# Interface edits in a minibinder against Escherichia coli YbcY

Target, the putative uncharacterized protein YbcY: MGVSNRLAWGCPTKEHLLPHFLEHLGNNHLDIGVGTGFYLTHVPESSLISLMDLNEASLNAASTRAGESKIKHKISHDVFEPYPAALHGQFDSISMSYLLHCLPGNISTKSCVIRNAAQALTDDGTLYGATILGDGVVHNSFGQKLMRIYNQKGIFSNTKDSEEGLTHILSEHFENVKTKVQGTVVMFSASGKK

Starting minibinder, 83 residues: GVTAEQIEELLDEAIDPDEEQRRRLRRLFEDGDAVALEAFLASLSEASGSSEEVERRFIEIASLALDRFVEKQGEDAVIDIDQ

Folding the sequences together gives this model.
Amino acid sequence: MGVSNRLAWGCPTKEHLLPHFLEHLGNNHLDIGVGTGFYLTHVPESSLISLMDLNEASLNAASTRAGESKIKHKISHDVFEPYPAALHGQFDSISMSYLLHCLPGNISTKSCVIRNAAQALTDDGTLYGATILGDGVVHNSFGQKLMRIYNQKGIFSNTKDSEEGLTHILSEHFENVKTKVQGTVVMFSASGKK
Amino acid sequence: GVTAEQIEELLDEAIDPDEEQRRRLRRLFEDGDAVALEAFLASLSEASGSSEEVERRFIEIASLALDRFVEKQGEDAVIDIDQ
């Protein structure tokens, strides 16, 4: 559950990633790339959560871990495809925790994932998340090995992902973009959708 | 090859582990459970209030354990340990 965050990526979950997740969490939230649902166990009762992932088993596991009463929708959807119109303008926050580095292509080809998510935000909503970078950062010996193996196996596709590249694709769709690099992870938030 | 004794020695140099911590490290290393071993090291690093030097030692241990895992089971057996 993000155990490599401290030793491989230099971005401990408890000190950095969890506070980042909670800071930007709104009342009607969409979690994209649900993973194990770790962050969802920290969501207050007042927040309604929708989940999006291609993998139904992941959606079901995350829903169970978070508590079914918190979960409004479980959406099986490919983030590269436009969202159903019913989802447009619905969410006041959208998270992409550890999603982008797993998506095929390079950072520029991932711009459409940002565009599709932006369309689902309310006008005042925030898109935020974190991703492991391959460019513009220094990986330690353990992280270098995992980066090589995961990219060779196609689990990651992030050798060219940089803070600059991410800022660029976010700025194409949002007025206000903030990034912070901790270790080899960039944490980002974007608001003021265009 | 990397041995359990080498890993235990590195742990001893980094912190003063108790008997349970030492046994847990050896068991996880011998089982070849890279995910569980990395998680254990990360929790020790957090609990130690770790200095840069202690954390560097734990990174070295994790890197060596991954080498042994890959040597014995191949790169295809490595899964995304952050899932």

The site joins the target's N-terminal segment, including Val3, Ser4, Arg6 and Leu7, to a helical stretch bearing Phe142, Lys145, Leu146, Ile149, Tyr150 and Lys153. The binder covers it with helices 3, 4 and 5 and a C-terminal loop. All structures and changes in binding are computed from modelled complexes, not measured. Each mutant is made from, and compared with, the best design so far, called the template.

## V70Y, V78Q and D80M

Binder Val70 in helix 4 grazes target Ile149, Val78 in helix 5 contacts Ile149 and Lys153, and loop residue Asp80 rests against Ile155. Predicted affinity falls sharply. No reliable pose emerges, so contacts cannot explain the loss.

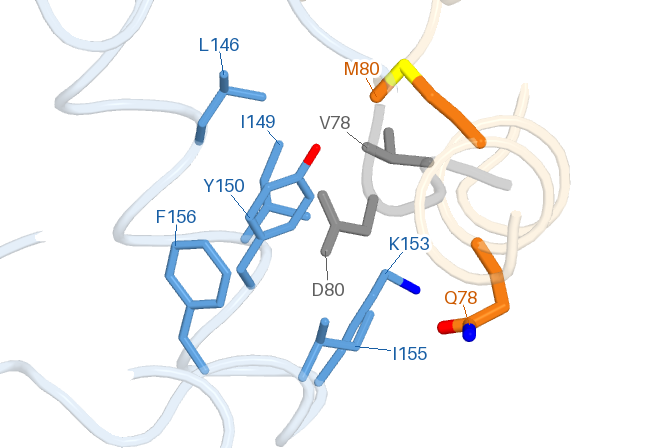
V78Q and D80M are shown near target Ile149, Lys153 and Ile155, with old side chains gray, new ones orange and target residues blue. These views use one predicted model apiece and draw its polar contacts as dashes; the text goes by what most predictions agree on, which may be fewer bonds.

## S45A and I79L

Binder Ser45 in helix 3 brushes target Arg6, and Ile79 in helix 5 has a backbone hydrogen bond with Tyr150. The mutant is predicted to bind better and becomes the template. Ala45 stays peripheral, while Leu79 packs against target Lys153 and Ile155. Leucine branches farther from the backbone and may fit this patch better, although alanine could also stabilize helix 3.

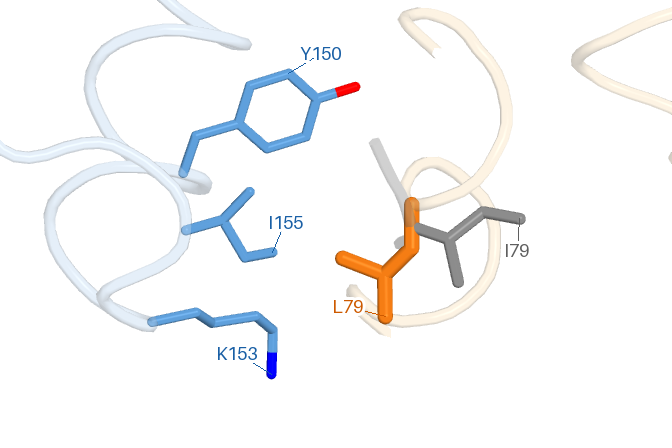
I79L is shown with target Tyr150, Lys153 and Ile155.

## L41M and D82W

Binder Leu41 in helix 3 hardly reaches target Leu7, while loop residue Asp82 hydrogen-bonds to Ser4 and Trp9 and touches Tyr150. Computed binding goes down. Met41 adds no contact, and Trp82 lies against target Phe142 and Leu146. This nonpolar packing probably does not repay the loss of the aspartate's hydrogen bonds.

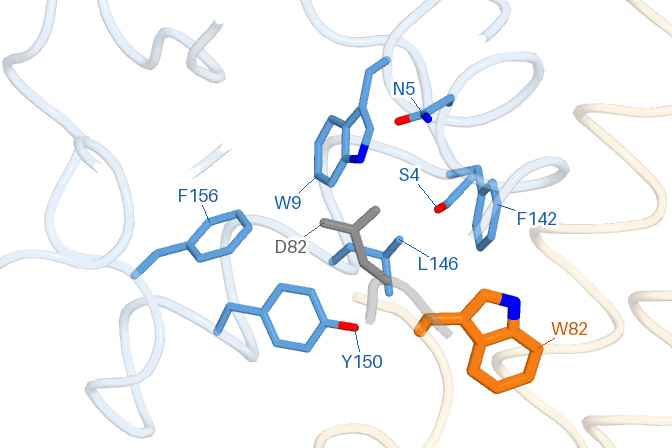
D82W is shown with target Ser4, Trp9, Phe142 and Leu146.

## S63T and D82L

Binder Ser63 in helix 4 touches target Ser141 and Phe142 and hydrogen-bonds to Lys145; Asp82 bonds to target Ser4 and Trp9. Predicted affinity is lower. Thr63 shifts its hydrogen bonds to target Ser141 and the Phe142 backbone, and Leu82 meets Tyr150, Ile155 and Phe156. Losing the original polar partners at either position could be responsible.

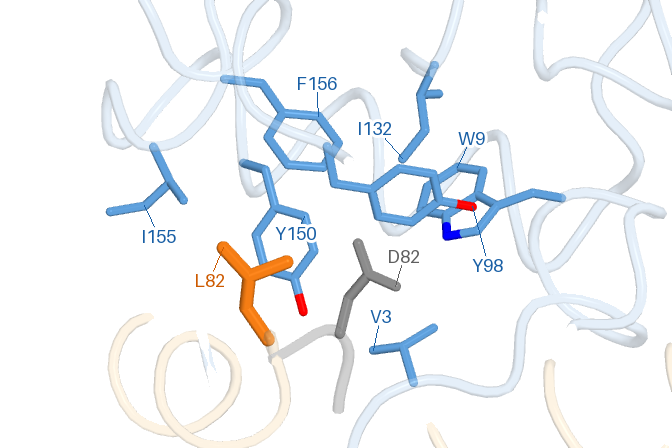
D82L is shown with target Trp9, Tyr150, Ile155 and Phe156.

## A62W and L79M

Binder Ala62 in helix 4 sits against target Phe142, and Leu79 against Lys153 and Ile155. The pair is computed to be strongly unfavorable, and the binder cannot be placed with confidence. Tryptophan may be too large for the space beside Phe142, but its effect is not isolated.

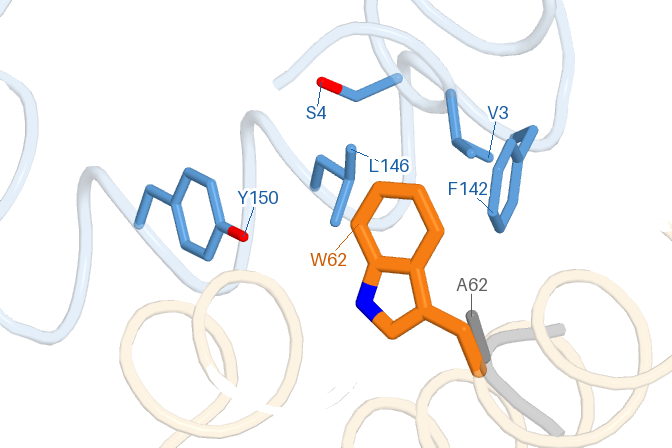
A62W is shown near target Phe142 and Leu146, with the old binder laid onto the new pose.

## S63Q, I81D and D82S

Binder Ser63 bonds to target Lys145 and Asp82 to Ser4 and Trp9, while loop residue Ile81 skims Val3, Ser4, Leu146 and Tyr150. Computed binding goes down steeply. Gln63 contacts only target Ser141, Asp81 has no stable partner, and Ser82 moves to Met1. Lost hydrogen bonds and a charge beside nonpolar surface may both contribute.

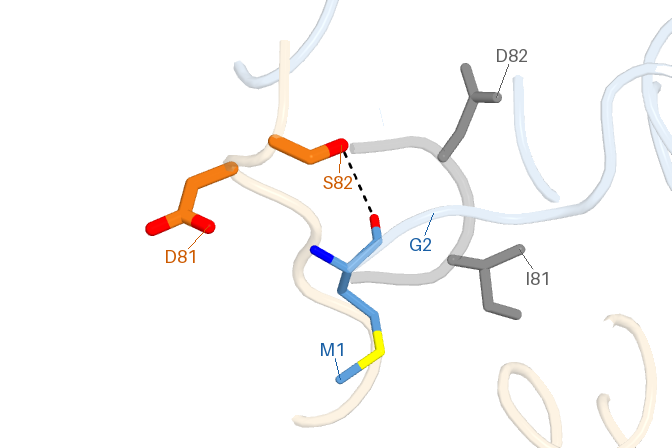
D82S and I81D are shown with target Met1 and Gly2, the old binder overlaid on the new pose.

## A39F, S63D and D82M

Binder Ala39 in helix 3 touches target Val3, Ser63 bonds to Lys145, and Asp82 to Ser4 and Trp9. This mutant is predicted to bind worse. Asp63 forms a salt bridge with target Lys145, but Phe39 loses contact and Met82 settles on Tyr150, Ile155 and Phe156. The new charge pair apparently cannot offset the losses along the target's N-terminal segment.

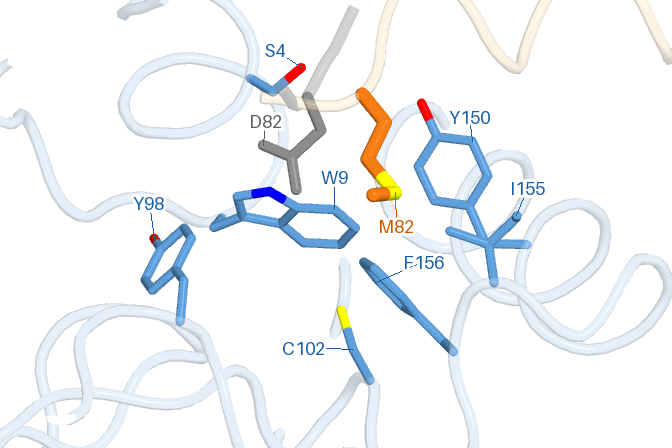
D82M is shown with target Ser4, Trp9, Tyr150 and Phe156.

## E55Y, S63D and I81Q

Binder Glu55 in helix 4 forms a salt bridge with target Arg6, Ser63 bonds to Lys145, and Ile81 lies loosely near Leu146. Predicted affinity is much lower. With no dependable pose the cause is uncertain, though the edits remove both a charge pair and a nonpolar loop side chain.

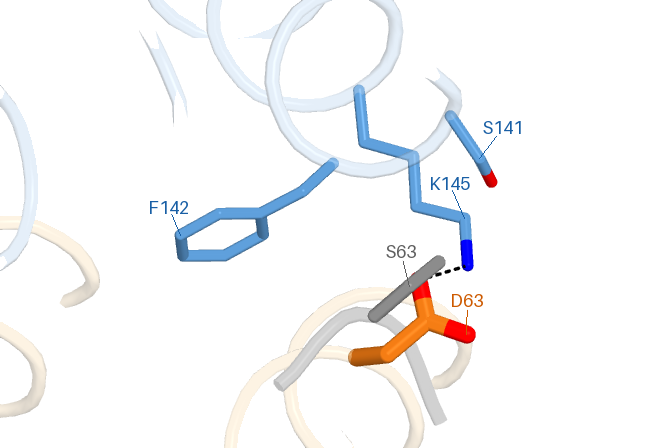
S63D is shown with target Ser141, Phe142 and Lys145.

## Q6E, E9R and E38F

Binder Gln6 and Glu9 in helix 1 make no lasting target contact. Glu38 in helix 3 touches target Val3, Ser4 and Phe142 and bonds to the Ser4 backbone. Predicted affinity rises, and all three edits enter the template. Phe38 packs against target Phe142, while binder Leu79 gains Tyr150 and Asp82 bonds to the Val3 backbone. An aromatic ring plausibly suits Phe142 better than a carboxylate does, although the helix 1 edits may contribute.

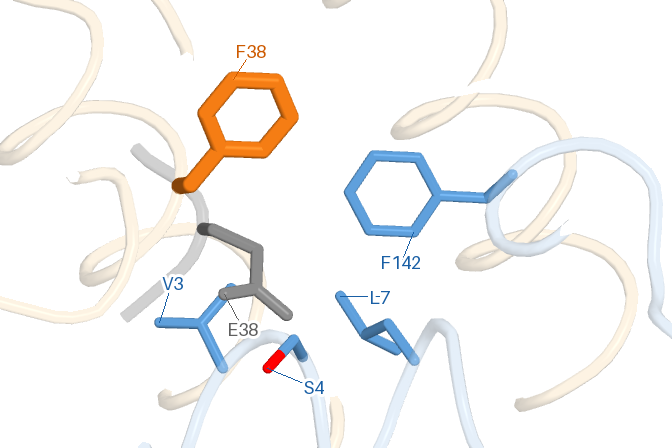
E38F is shown with target Val3, Ser4, Leu7 and Phe142.

## S43A, V70L and L79A

Binder Ser43 in helix 3 has no stable contact, Val70 grazes target Ile149, and Leu79 covers Tyr150 and Ile155. The combination is computed to be unfavorable. Ala43 remains uninvolved and Leu70 reaches target Ile149, but Ala79 only brushes Tyr150. A methyl group is probably too short to cover that patch.

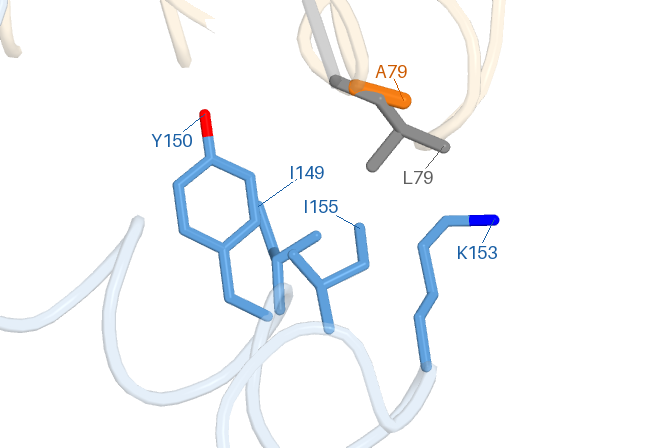
L79A is shown with target Tyr150 and Ile155.

## E55K and E75P

Binder Glu55 only skims target Arg6 in this template, while Glu75 in helix 5 pairs with Arg148 and touches Ile149. Predicted affinity is essentially unchanged, and the template is kept. Lys55 has no stable contact, Pro75 meets target Lys153, and binder Glu46 gains a salt bridge with Arg6. Gains and losses may cancel.

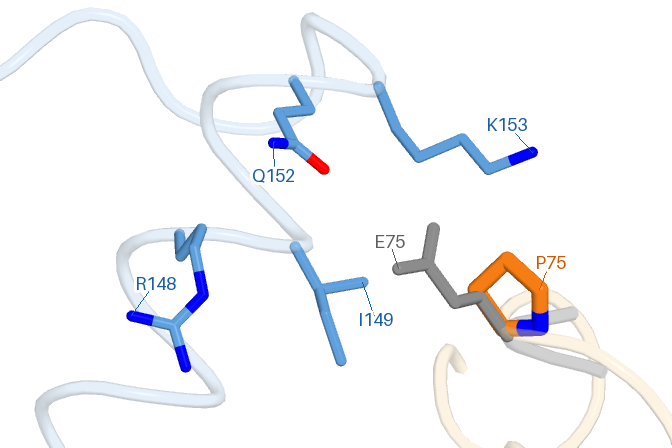
E75P is shown with target Arg148, Ile149 and Lys153.

## V70Y and D76G

Binder Val70 lightly touches target Ile149, and Asp76 in helix 5 forms a salt bridge with Lys153. The mutant is predicted to bind far worse. Tyr70 packs against target Ile149, but the salt bridges to Lys153 and Arg148 disappear. Glycine may loosen helix 5, and the bulky tyrosine may displace it.

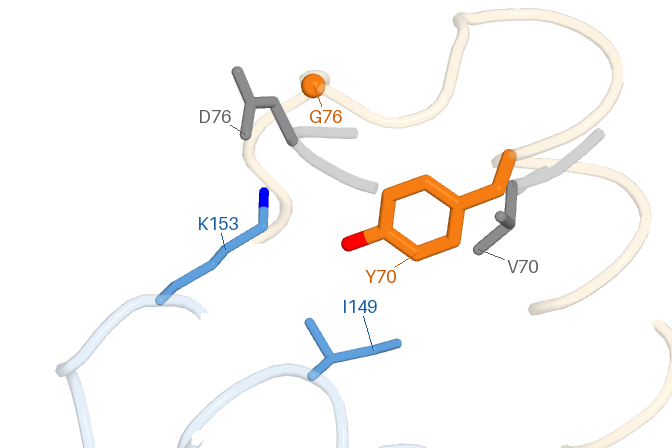
V70Y and D76G are shown with target Ile149 and Lys153.

## E55D, F58Y and I59Y

In binder helix 4, Glu55 and Phe58 graze target Arg6 and Leu7 respectively, and Ile59 rests on Leu7 and Asn140. Computed binding goes down. Asp55 gains a salt bridge with target Arg6 and both tyrosines keep their predecessors' partners, so the contacts do not explain the decline.

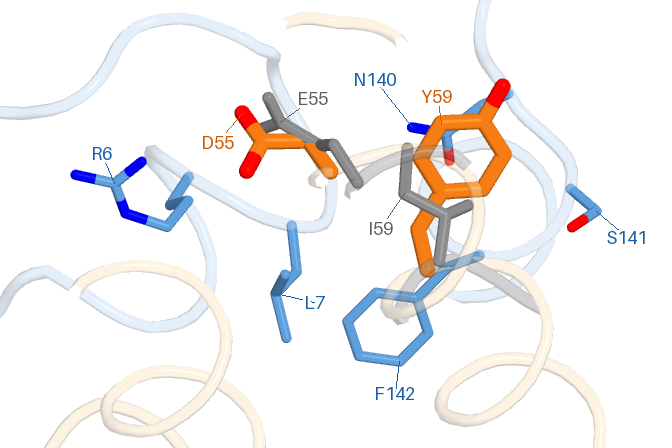
I59Y and E55D are shown with target Arg6, Leu7 and Asn140.

## I59L, L79Q and D82H

Binder Ile59 touches target Leu7 and Asn140, Leu79 covers Tyr150 and Ile155, and Asp82 now bonds to the backbone of Met1, Val3 and Ser4. Predicted affinity falls markedly. Leu59 trades target Leu7 for Phe142, Gln79 makes only glancing contact, and His82 lies against Tyr150 and Phe156. Weaker packing at 79 and the loss of most of the aspartate's bonds are likely causes.

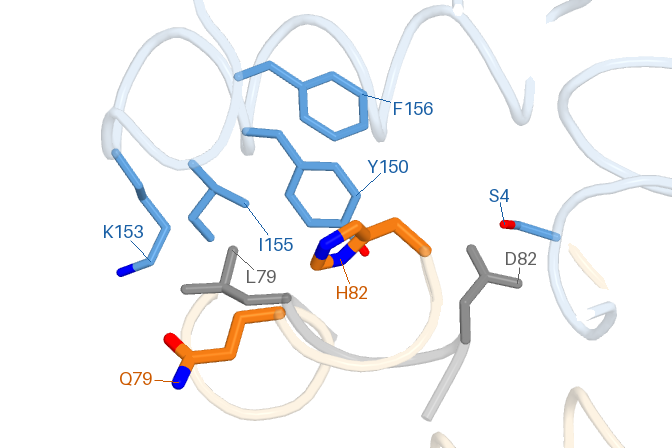
D82H and L79Q are shown with target Ser4, Tyr150 and Ile155, the old binder superposed on the new pose.

## E75W and V78M

Binder Glu75 pairs with target Arg148 and touches Ile149, and Val78 has a backbone hydrogen bond with Tyr150. Predicted affinity is lower. Trp75 lies on target Ile149 and Lys153, and Met78 keeps the backbone bond. Helix 4 loses contacts with target Leu7, Ser141 and Lys145, suggesting that the added bulk shifts the binder.

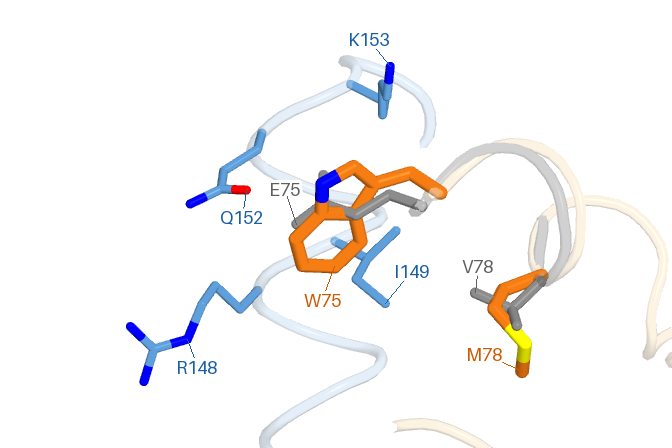
E75W and V78M are shown with target Arg148, Ile149 and Lys153.

## F58Q and I81V

Binder Phe58 brushes target Leu7, and Ile81 now packs against Phe142 and Leu146. These edits are computed to be highly unfavorable. Gln58 bonds to target Arg6 and touches Leu7, whereas Val81 only grazes Met1. The loop's withdrawal from the nonpolar patch may explain the loss, though a polar residue at 58 could also disturb the binder's fold.

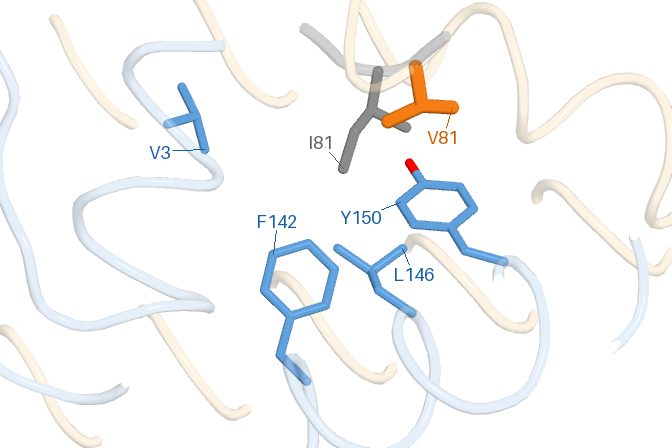
I81V is shown with target Phe142, Leu146 and Tyr150.

## D67L and D82S

Binder Asp67 in helix 4 forms a salt bridge with target Lys145, and Asp82 bonds to the target's N-terminal backbone. Predicted affinity falls. Leu67 still touches target Lys145 but cannot pair with its charge, and Ser82 only contacts Tyr150. Either missing carboxylate could account for this.

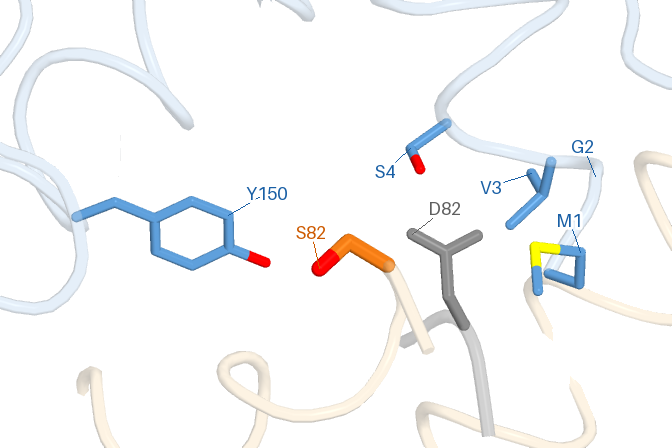
D82S is shown with target Met1, Val3, Ser4 and Tyr150.

## A45F and I81Y

Binder Ala45 skims target Arg6 and Leu7, and Ile81 sits on Phe142 and Leu146. Computed binding goes down substantially. Phe45 packs against target Arg6 and Leu7, while Tyr81 bonds to Ser4 and leaves Phe142. Binder Asp82 loses its bonds to the target Val3 and Ser4 backbone, perhaps because the tyrosine rearranges the loop.

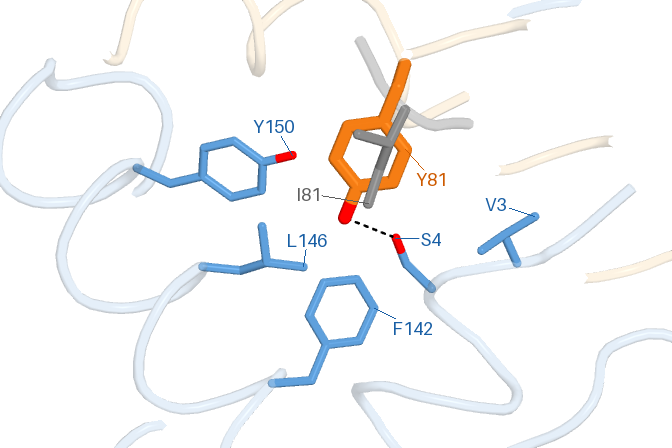
I81Y is shown with target Val3, Ser4, Phe142 and Leu146.

## F58L and E75P

Binder Phe58 hardly reaches target Leu7, and Glu75 contacts Arg148 and Ile149. Predicted affinity is higher, and both edits are kept. Leu58 has no stable target contact, and Pro75 meets target Lys153. Binder Ala42, Val78 and Ile81 gain packing against target Leu7, Leu146 and Ser4 respectively. Because E75P with E55K makes little difference, Leu58 may help by letting the helices settle, but neither edit is tested alone.

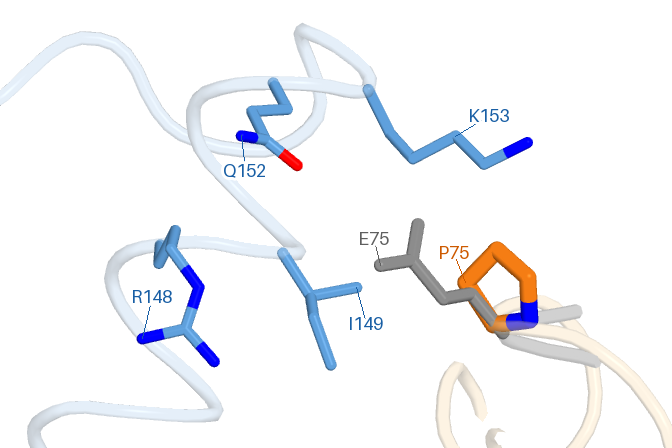
E75P is shown with target Arg148, Gln152 and Lys153.

## The final design and what the target favors

The best design carries Q6E, E9R, E38F, S45A, F58L, E75P and I79L. It has a confidently modelled interface and is predicted to bind far better than the starting design.

Final sequence: GVTAEEIERLLDEAIDPDEEQRRRLRRLFEDGDAVALFAFLASLAEASGSSEEVERRLIEIASLALDRFVEKQGPDAVLDIDQ

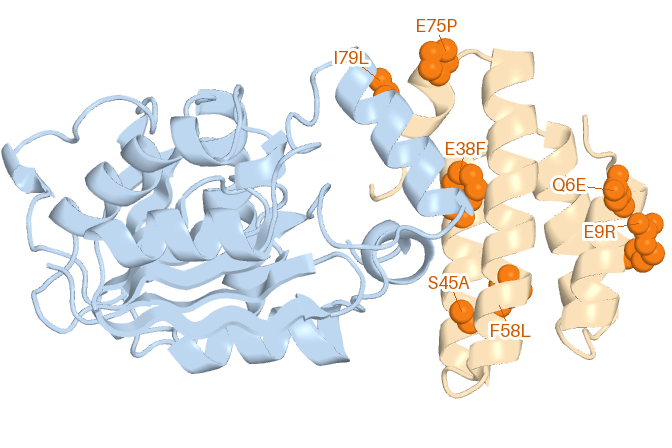
The final complex is shown with the target pale blue, the binder pale orange and side chains that differ from the start as orange spheres.

Because every mutant combines edits, preferences at single positions are inferences. The predictions favor nonpolar cover for target Phe142 and Leu146, supplied by binder Phe38, a small Ala62, Leu66, Val78 and Ile81. They also favor leucine at 79 against target Tyr150 and Ile155, and retaining Ile59 against Leu7.

Around this core, they favor short polar side chains: binder Asp82 for hydrogen bonds to the target's N-terminal segment, Ser63 for Ser141 and Lys145, and Asp67 and Asp76 for salt bridges with Lys145 and Lys153. The salt bridge to target Arg148 appears dispensable.

The predictions argue against replacing binder Ser63, Ile81 or Asp82, adding bulk at 62, 70 or 78, and making 79 small or polar. New contacts from a larger side chain often accompany lower predicted affinity when existing hydrogen bonds are lost.